# Designing a minibinder against threonylcarbamoyl-AMP synthase

The target is threonylcarbamoyl-AMP synthase from Kangiellaceae.

Target sequence, possibly one domain of the protein: MAYINPFKMHYAAQRIQQGGVIAYPTEAVYGLGCHPKAEQAIQRILKIKRRPWQKGLILVASNVEQIKPYLSDDGKALISCFNEQHKRPVTWLLPVHAEVSPLLRGTHEKIAVRLSTNPFVKALCDAANSALVSTSANRAGQPEMTKAEQVRCQMGSELDMIIVGPTGGHTRPSSIIDAQTREVLRA

Starting binder: DLSDIHFDSEAALERMFLAFLDQQRDRARAAGKDAAAELNRLGRSMPGSPILRRIQSRWMIENFGVPLQ

Structure prediction before any mutation:
């Protein structure tokens, strides 16, 4: 099991709560993240990635209570989808709260959310007591990165912190399922 | 293991770490756990940092009357 320093996670959580942008290992690749309510941090992520805001970003969380503030009443009514057993990680599309920033949800009426069992993601979310914005740590047209040194080389000066650790070893992105319609958007 | 953390001084690191220890003690007590035992377990989860161990040992004495084990 990868070593996770609880004080380091506390430090990272404080940077997130202060509007920082950090890189961290996830299930397959390194991600960039920030607090979901930190609009200026979300703007920084979009600029780093050269990503149009219309596409939106996803949320990762360690428990459903971290997710609920970002859901509409219709979305909260569907929260039991996280109790389902699936062979692969699932990113769920859930009806989004009206107050969620367009920079996060894009042009969509639903927000993409994944419960993560990755130990770094769980430790960060627990220490921050919050879901986190998540997107792959790469610029548009560039390959995804799996090592902290790659992230530091490509974008380190644009980040407030890079958490060193192994990714989870998955080779494919998560499935995407609409919780309301049950449409499988990505298997 | 502290290579990911940037701090302006040892004093700044100490203040941040002491605040973290206070939080962990309070969390353990709120959960009904033996705070001294939980803080010893926490110290074991952060090996390889002599400065953090020294700070925690002093903090343990001040808070529980015993050094970090």
């Amino acid at each position: 099991m990868a070593y996770i320093n609880p004080f380091k996670m506390h430090y990272a959580a404080q940077r997130i709560q202060q509007g920082g942008v950090i890189a961290y290992p996830t299930e397959a690749v390194y991600g960039l993240g920030c607090h979901p309510k930190a609009e200026q941090a979300i703007q920084r992520i979009l600029k780093i990635k050269r990503r149009p805001w219309q596409k939106g970003l996803i949320l990762v969380a360690s428990n459903v209570e971290q997710i609920k503030p970002y859901l509409s009443d219709d979305g909260k009514a569907l929260i039991s989808c996280f109790n389902e057993q699936h062979k692969r990680p699932v990113t769920w599309l859930l009806p989004v709260h009206a107050e969620v920033s367009p920079l996060l949800r894009g042009t969509h009426e639903k927000i993409a959310v994944r419960l993560s069992t990755n130990p770094f993601v769980k430790a960060l979310c627990d220490a921050a007591n919050s879901a986190l914005v998540s997107t792959s740590a790469n610029r548009a047209g560039q390959p995804e990165m799996t090592k902290a040194e790659q992230v530091r080389c490509q974008m380190g000066s644009e980040l407030d912190m890079i958490i060193v650790g192994p990714t989870g070893g998955h080779t494919r992105p998560s499935s995407i399922i609409d919780a309301q319609t049950r449409e499988v958007l990505r298997a | 293991d502290l290579s990911d953390i940037h701090f302006d001084s040892e004093a700044a690191l100490e203040r941040m770490f002491l605040a973290f220890l206070d939080q962990q003690r309070d969390r353990a007590r709120a959960a009904g756990k033996d705070a001294a035992a939980e803080l010893n377990r926490l110290g074991r989860s952060m090996p390889g940092s002599p400065i953090l161990r020294r700070i925690q040992s002093r903090w343990m004495i001040e808070n529980f009357g015993v050094p970090l084990q």

All structures and binding outcomes here are computed by a model, and none is measured.

## Step 1: Asp4Thr + Gln23Tyr + Pro47Trp

The binder's loop residue Asp4 forms a salt bridge with target Lys8 and a hydrogen bond to the backbone of target Val164. Gln23, in the binder's first helix, hydrogen-bonds to target His10, and loop residue Pro47 rests on target Tyr3. By the model, the variant is far less likely to bind than the start, which remains the running best. It has no reliable placement on the target. Losing the acid may contribute, but these swaps cannot be separated.

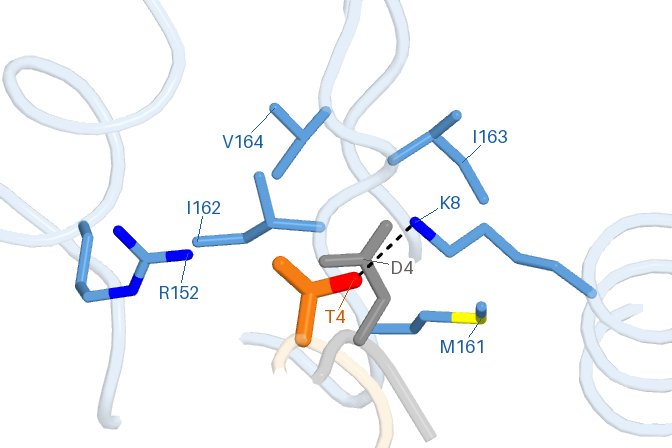
Asp4Thr near target Lys8 and Val164, with the old side chain gray, the new one orange and target residues blue. Dashes in these pictures mark polar contacts in a single prediction; a bond that most other predictions lack is treated as absent in the text.

## Step 2: Phe20Glu

Phe20, in the binder's first helix, lies against Pro6, Phe7 and His10 of a target helix. Predicted binding becomes far less likely, and the swap is dropped. The model finds no convincing pose, probably because a charged carboxylate is a poor substitute for a ring on this largely nonpolar patch.

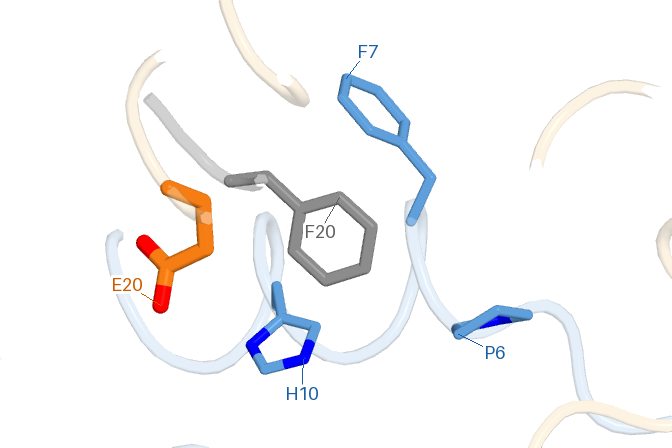
Phe20Glu with target Pro6, Phe7 and His10.

## Step 3: Met16Phe

One turn earlier, binder Met16 contacts target Phe7 and Tyr11. The model finds the variant about as likely to bind, so methionine stays. The ring keeps both contacts and reaches target His10 and Gln14. The site seems to accept either hydrophobic side chain without rewarding the extra reach.

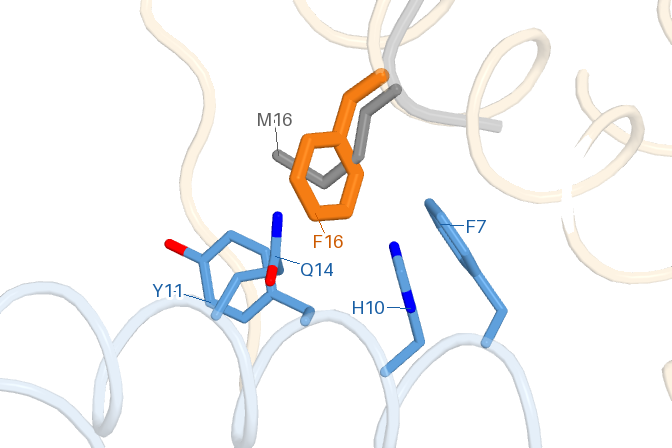
Met16Phe with target Phe7, His10, Tyr11 and Gln14.

## Step 4: Leu2Ile + Met16Gln + Leu52Val

All three binder residues meet target Phe7: Leu2 grazes it from the opening loop, Leu52 packs from the third helix, and Met16 also covers target Tyr11. This combination is much less likely to bind, by the model, and is discarded. No dependable pose emerges. The polar glutamine is a plausible cause, though both leucines change too.

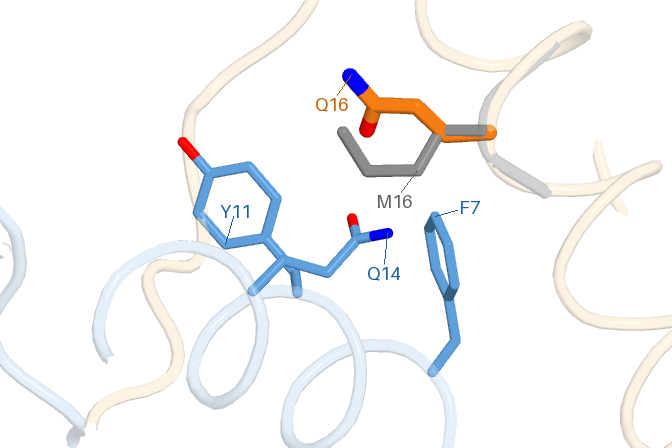
Met16Gln laid onto the earlier design's pose, beside target Phe7, Tyr11 and Gln14.

## Step 5: His6Phe

Binder His6, in the opening loop, hydrogen-bonds through its backbone to target Tyr11. The predicted likelihood of binding is essentially unchanged, and histidine stays. Phenylalanine makes the same bond, which suggests that the main chain does the work here.

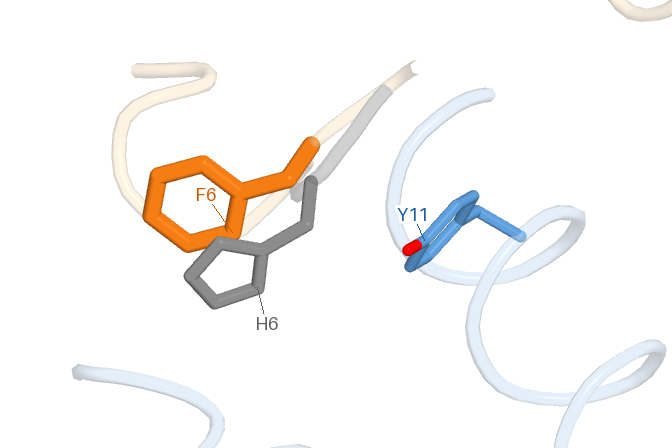
His6Phe beside target Tyr11.

## Step 6: Asp4Tyr

This swap changes only binder Asp4, the partner of target Lys8 and Val164. The model rates the variant less likely to bind, so it is set aside. Its pose is uncertain. Tyrosine cannot form the salt bridge, and its bulk may fit poorly here.

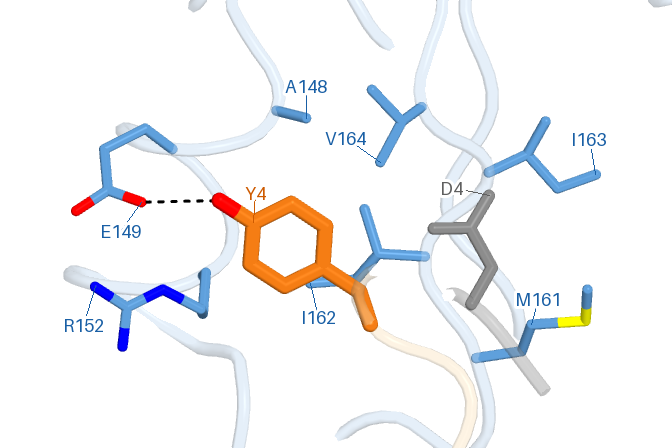
Asp4Tyr near target Arg152, Met161, Ile162 and Val164.

## Step 7: Met16Gln

Binder Met16, lying across target Phe7 and Tyr11, now becomes glutamine on its own. Binding is far less likely in the model, and the start remains the running best. No trustworthy pose is found, so this swap alone could account for step 4. Glutamine is near methionine in size, while the larger phenylalanine is tolerated, which points to polarity as the problem.

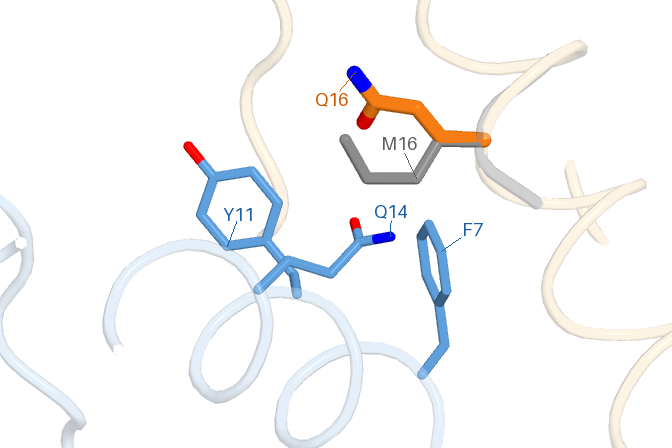
Met16Gln laid onto the earlier design's pose, with target Phe7, Tyr11 and Gln14.

## Step 8: Leu13Pro + Phe17Tyr + Leu42Tyr

Leu13 and Phe17, in the binder's first helix, press on target Phe7, while Leu42 in the second helix meets target Pro6. The model makes this variant far less likely to bind, and none of its swaps is kept. It lacks a credible pose. Proline may disrupt the helix, and the tyrosines may bury hydroxyls, but no single cause is isolated.

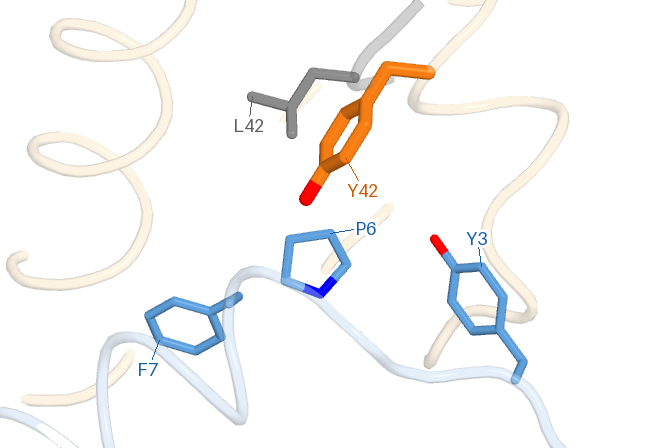
Leu42Tyr with target Tyr3, Pro6 and Phe7.

## Step 9: Met46Phe

Met46, in the binder's second helix, sits against target Asn5, Pro6 and Phe7. By the model, the variant is more likely to bind, and it becomes the running best. Phenylalanine touches the same residues, while binder Asp4 loses its hydrogen bond to target Val164. The contacts alone do not explain the gain, though a rigid ring may fit better against the target's proline and phenylalanine.

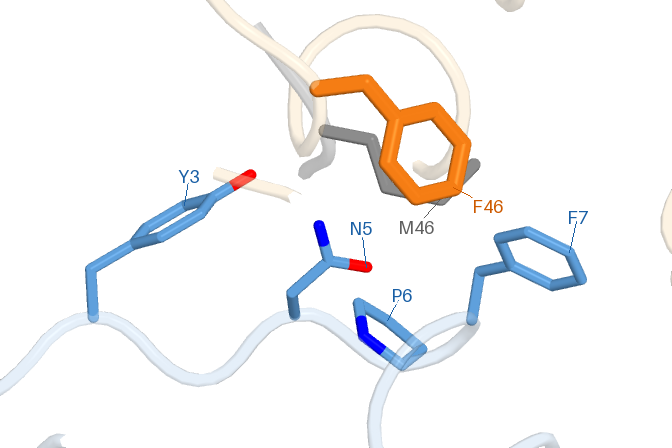
Met46Phe with target Tyr3, Asn5, Pro6 and Phe7.

## Step 10: Leu2Met + Asp4Glu + His6Met

In the running best, binder Leu2 contacts target Phe7, and His6 keeps its backbone bond to target Tyr11. Asp4 now only brushes target Tyr11, Met161, Ile162 and Val164. The result is far less likely to bind, according to the model, and is dropped. With no reliable pose, the cause is unclear, although several changes together may unsettle the opening loop.

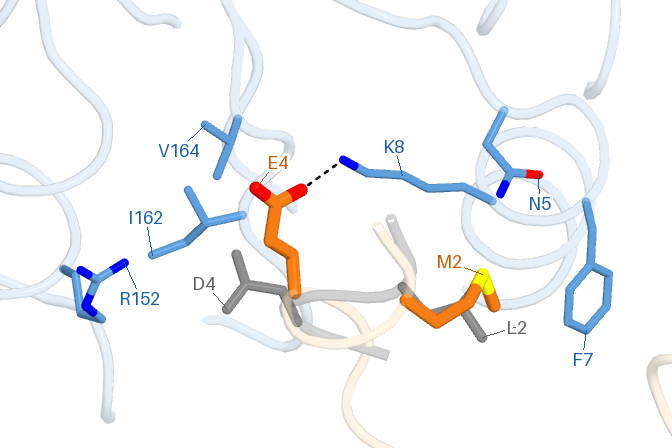
Asp4Glu and Leu2Met near target Phe7, Lys8 and Val164.

## Step 11: Phe7Tyr

The binder's own Phe7, in the opening loop, packs against target Phe7 and Tyr11. Adding a hydroxyl makes predicted binding less likely, so phenylalanine stays. The tyrosine holds no lasting contact with the target. Binder Ile5 and Leu13 pick up target Phe7, while Met16 loses target His10. The hydroxyl probably suits this aromatic cluster poorly and displaces the ring.

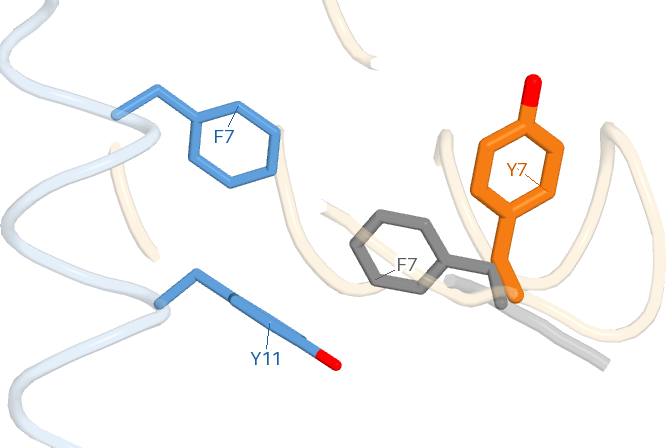
Binder Phe7Tyr with target Phe7 and Tyr11.

## Step 12: Asp4Glu + Ile5Glu + His6Tyr

Along the binder's opening loop, Asp4 lightly touches the target around Tyr11 and Val164, Ile5 lies on target Lys8 and Tyr11, and His6 bonds to that tyrosine. The model judges the variant much less likely to bind, and the running best stands. The pose is unresolved. Replacing nonpolar Ile5 with a charge is a reasonable suspect, but it is not tested alone.

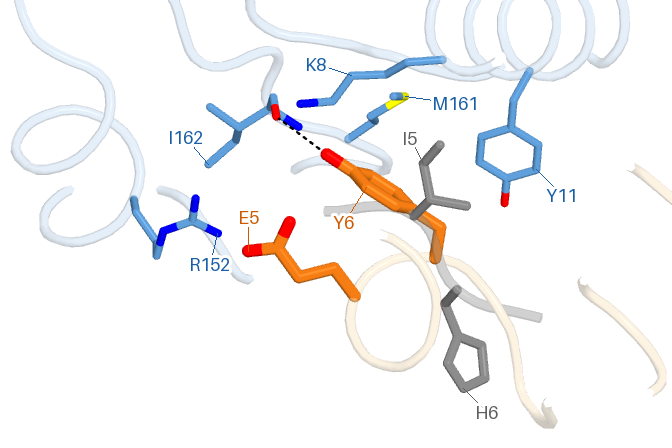
His6Tyr and Ile5Glu near target Lys8, Tyr11 and Met161.

## Step 13: Ser45Tyr

Ser45, in the binder's second helix, touches target Tyr3 and hydrogen-bonds to it through the backbone. This variant is more likely to bind, by the model, and takes over as the running best. Tyrosine trades those contacts for packing on target Pro6, and binder Phe46 loses target Asn5. A larger side chain may help by covering more nonpolar surface.

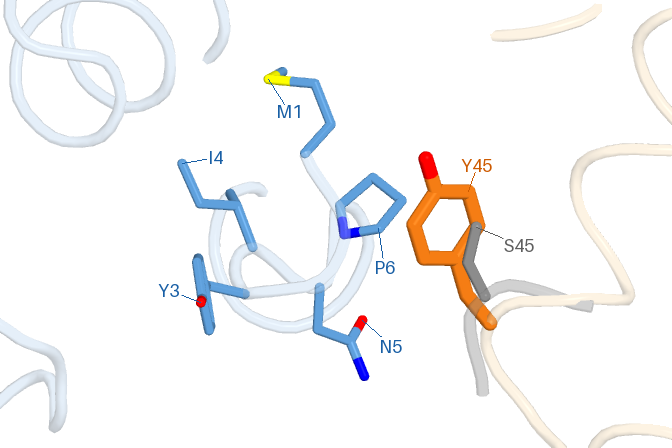
Ser45Tyr with target Tyr3, Ile4, Asn5 and Pro6.

## Step 14: Tyr45Ile

Binder Tyr45, resting on target Pro6, is exchanged for a branched aliphatic residue. The model sees binding as about equally likely, and tyrosine is retained. Isoleucine returns to target Tyr3, with both packing and the backbone bond, and binder Phe46 regains target Asn5. Nonpolar bulk therefore seems to matter more than a ring or a particular partner.

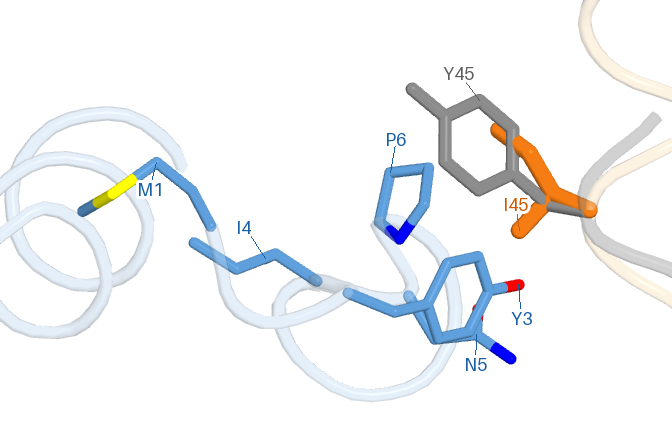
Tyr45Ile with target Tyr3, Ile4, Asn5 and Pro6.

## Step 15: Ile5Met + Asn40Gln + Pro47Arg

Binder Ile5 now contacts only target Tyr11. Neither Asn40, in the second helix, nor loop residue Pro47 touches the target consistently. Together the swaps make the design more likely to bind in the model, and all three enter the running best. Met5 spans target Phe7, Lys8 and Tyr11, while Gln40 and Arg47 make no stable contact. Binder Arg27 loses a hydrogen bond to the backbone of target Asp126. Methionine's reach may help, but the other swaps could act indirectly.

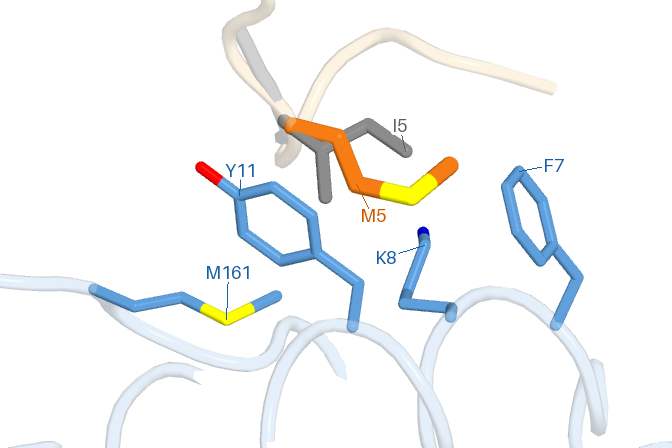
Ile5Met with target Phe7, Lys8, Tyr11 and Met161.

## Step 16: Leu2Met

Binder Leu2 only skims target Phe7 at this point. The modelled chance of binding hardly moves, and leucine stays. Methionine makes no persistent contact, and binder Leu13 loses target Phe7. Position 2 appears peripheral, so this swap alone is unlikely to explain step 10.

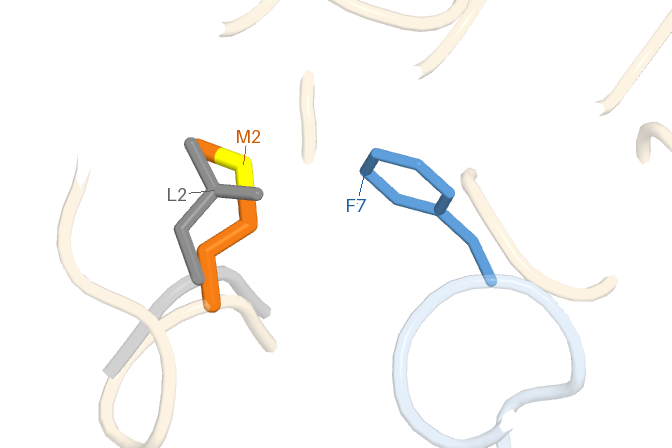
Leu2Met beside target Phe7.

## Step 17: Leu2Gln + Phe7Asn + Arg27Tyr

Binder Leu2 grazes target Phe7, and binder Phe7 packs against target Phe7 and Tyr11. Arg27, in the first helix, lightly touches target Asp126 and Ala127. By the model, binding is far less likely, and the swaps are discarded. No convincing pose remains. Losing the ring at binder position 7 is the likeliest cause, given step 11, though it is not isolated.

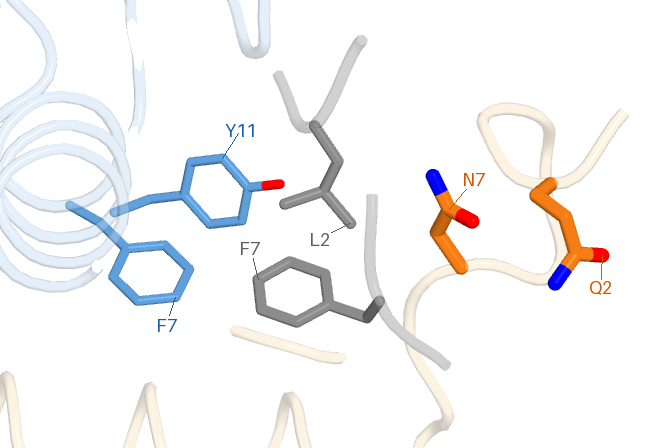
Binder Leu2Gln and Phe7Asn laid onto the earlier design's pose, with target Phe7 and Tyr11.

## Step 18: Asp4Glu + Met5Ile + Leu52Ile

Binder Asp4 again forms a salt bridge with target Lys8, Met5 spans target Phe7, Lys8 and Tyr11, and Leu52 meets target Phe7. The variant is about as likely to bind, by the model, so the running best stands. Glu4 keeps the salt bridge and bonds to the backbone of target Val164. Binder positions 5, 13 and 52 lose target Phe7, while Leu2 gains it and Arg27 recovers its bond to target Asp126. These changes may offset one another. Glutamate is tolerated here, and the return to Ile5 leaves methionine's part in step 15 uncertain.

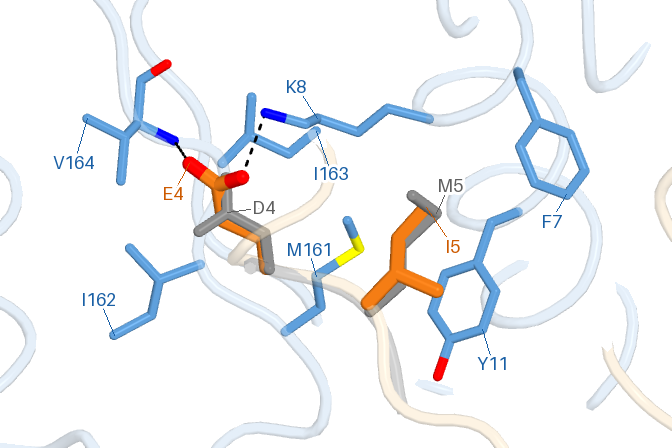
Asp4Glu and Met5Ile near target Phe7, Lys8, Tyr11 and Val164.

## The final design

The overall best comes from step 15 and carries Ile5Met + Asn40Gln + Ser45Tyr + Met46Phe + Pro47Arg. The model finds it far more likely to bind than the start and is confident in its interface.

Final binder: DLSDMHFDSEAALERMFLAFLDQQRDRARAAGKDAAAELQRLGRYFRGSPILRRIQSRWMIENFGVPLQ

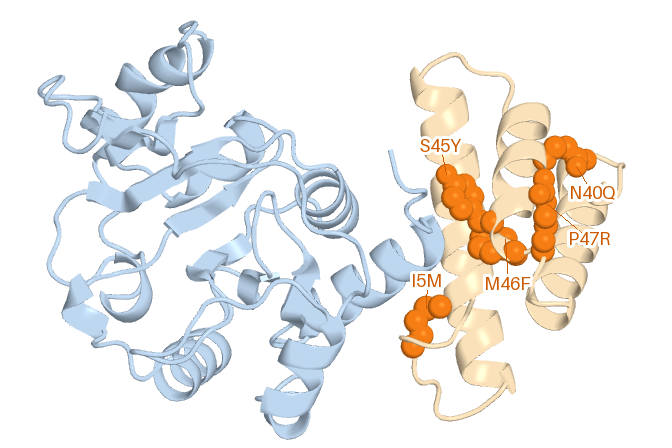
The whole final complex, with the target pale blue, the binder pale orange and side chains that differ from the start as orange spheres.

## What this target wants

The predictions favor a hydrophobic surface wrapped around the target helix bearing Pro6, Phe7, His10 and Tyr11. Target Phe7 is the center, contacted by binder Met5, Phe7, Leu13, Met16, Phe17, Phe20, Phe46 and Leu52. Binder Phe20, Leu42 and Tyr45 cover target Pro6, with Tyr45 also reaching target Ile4 and Asn5 in the final complex.

On the binder, single swaps support phenylalanine at positions 7, 20 and 46, methionine or phenylalanine at 16, and tyrosine or isoleucine at 45. Position 4 appears to prefer an acid facing target Lys8, and position 5 a nonpolar side chain. Position 6 contributes its backbone and accepts histidine or phenylalanine. Positions 13, 17, 42 and 52 change only in combinations, so their individual needs are less certain.

The predictions argue against polar or charged groups in the central patch, as with Met16Gln, Phe20Glu and even the binder's Phe7Tyr, and against tyrosine at position 4. Extra contacts alone do not guarantee better predicted binding, and hydrogen bonds at the rim can be lost while it improves.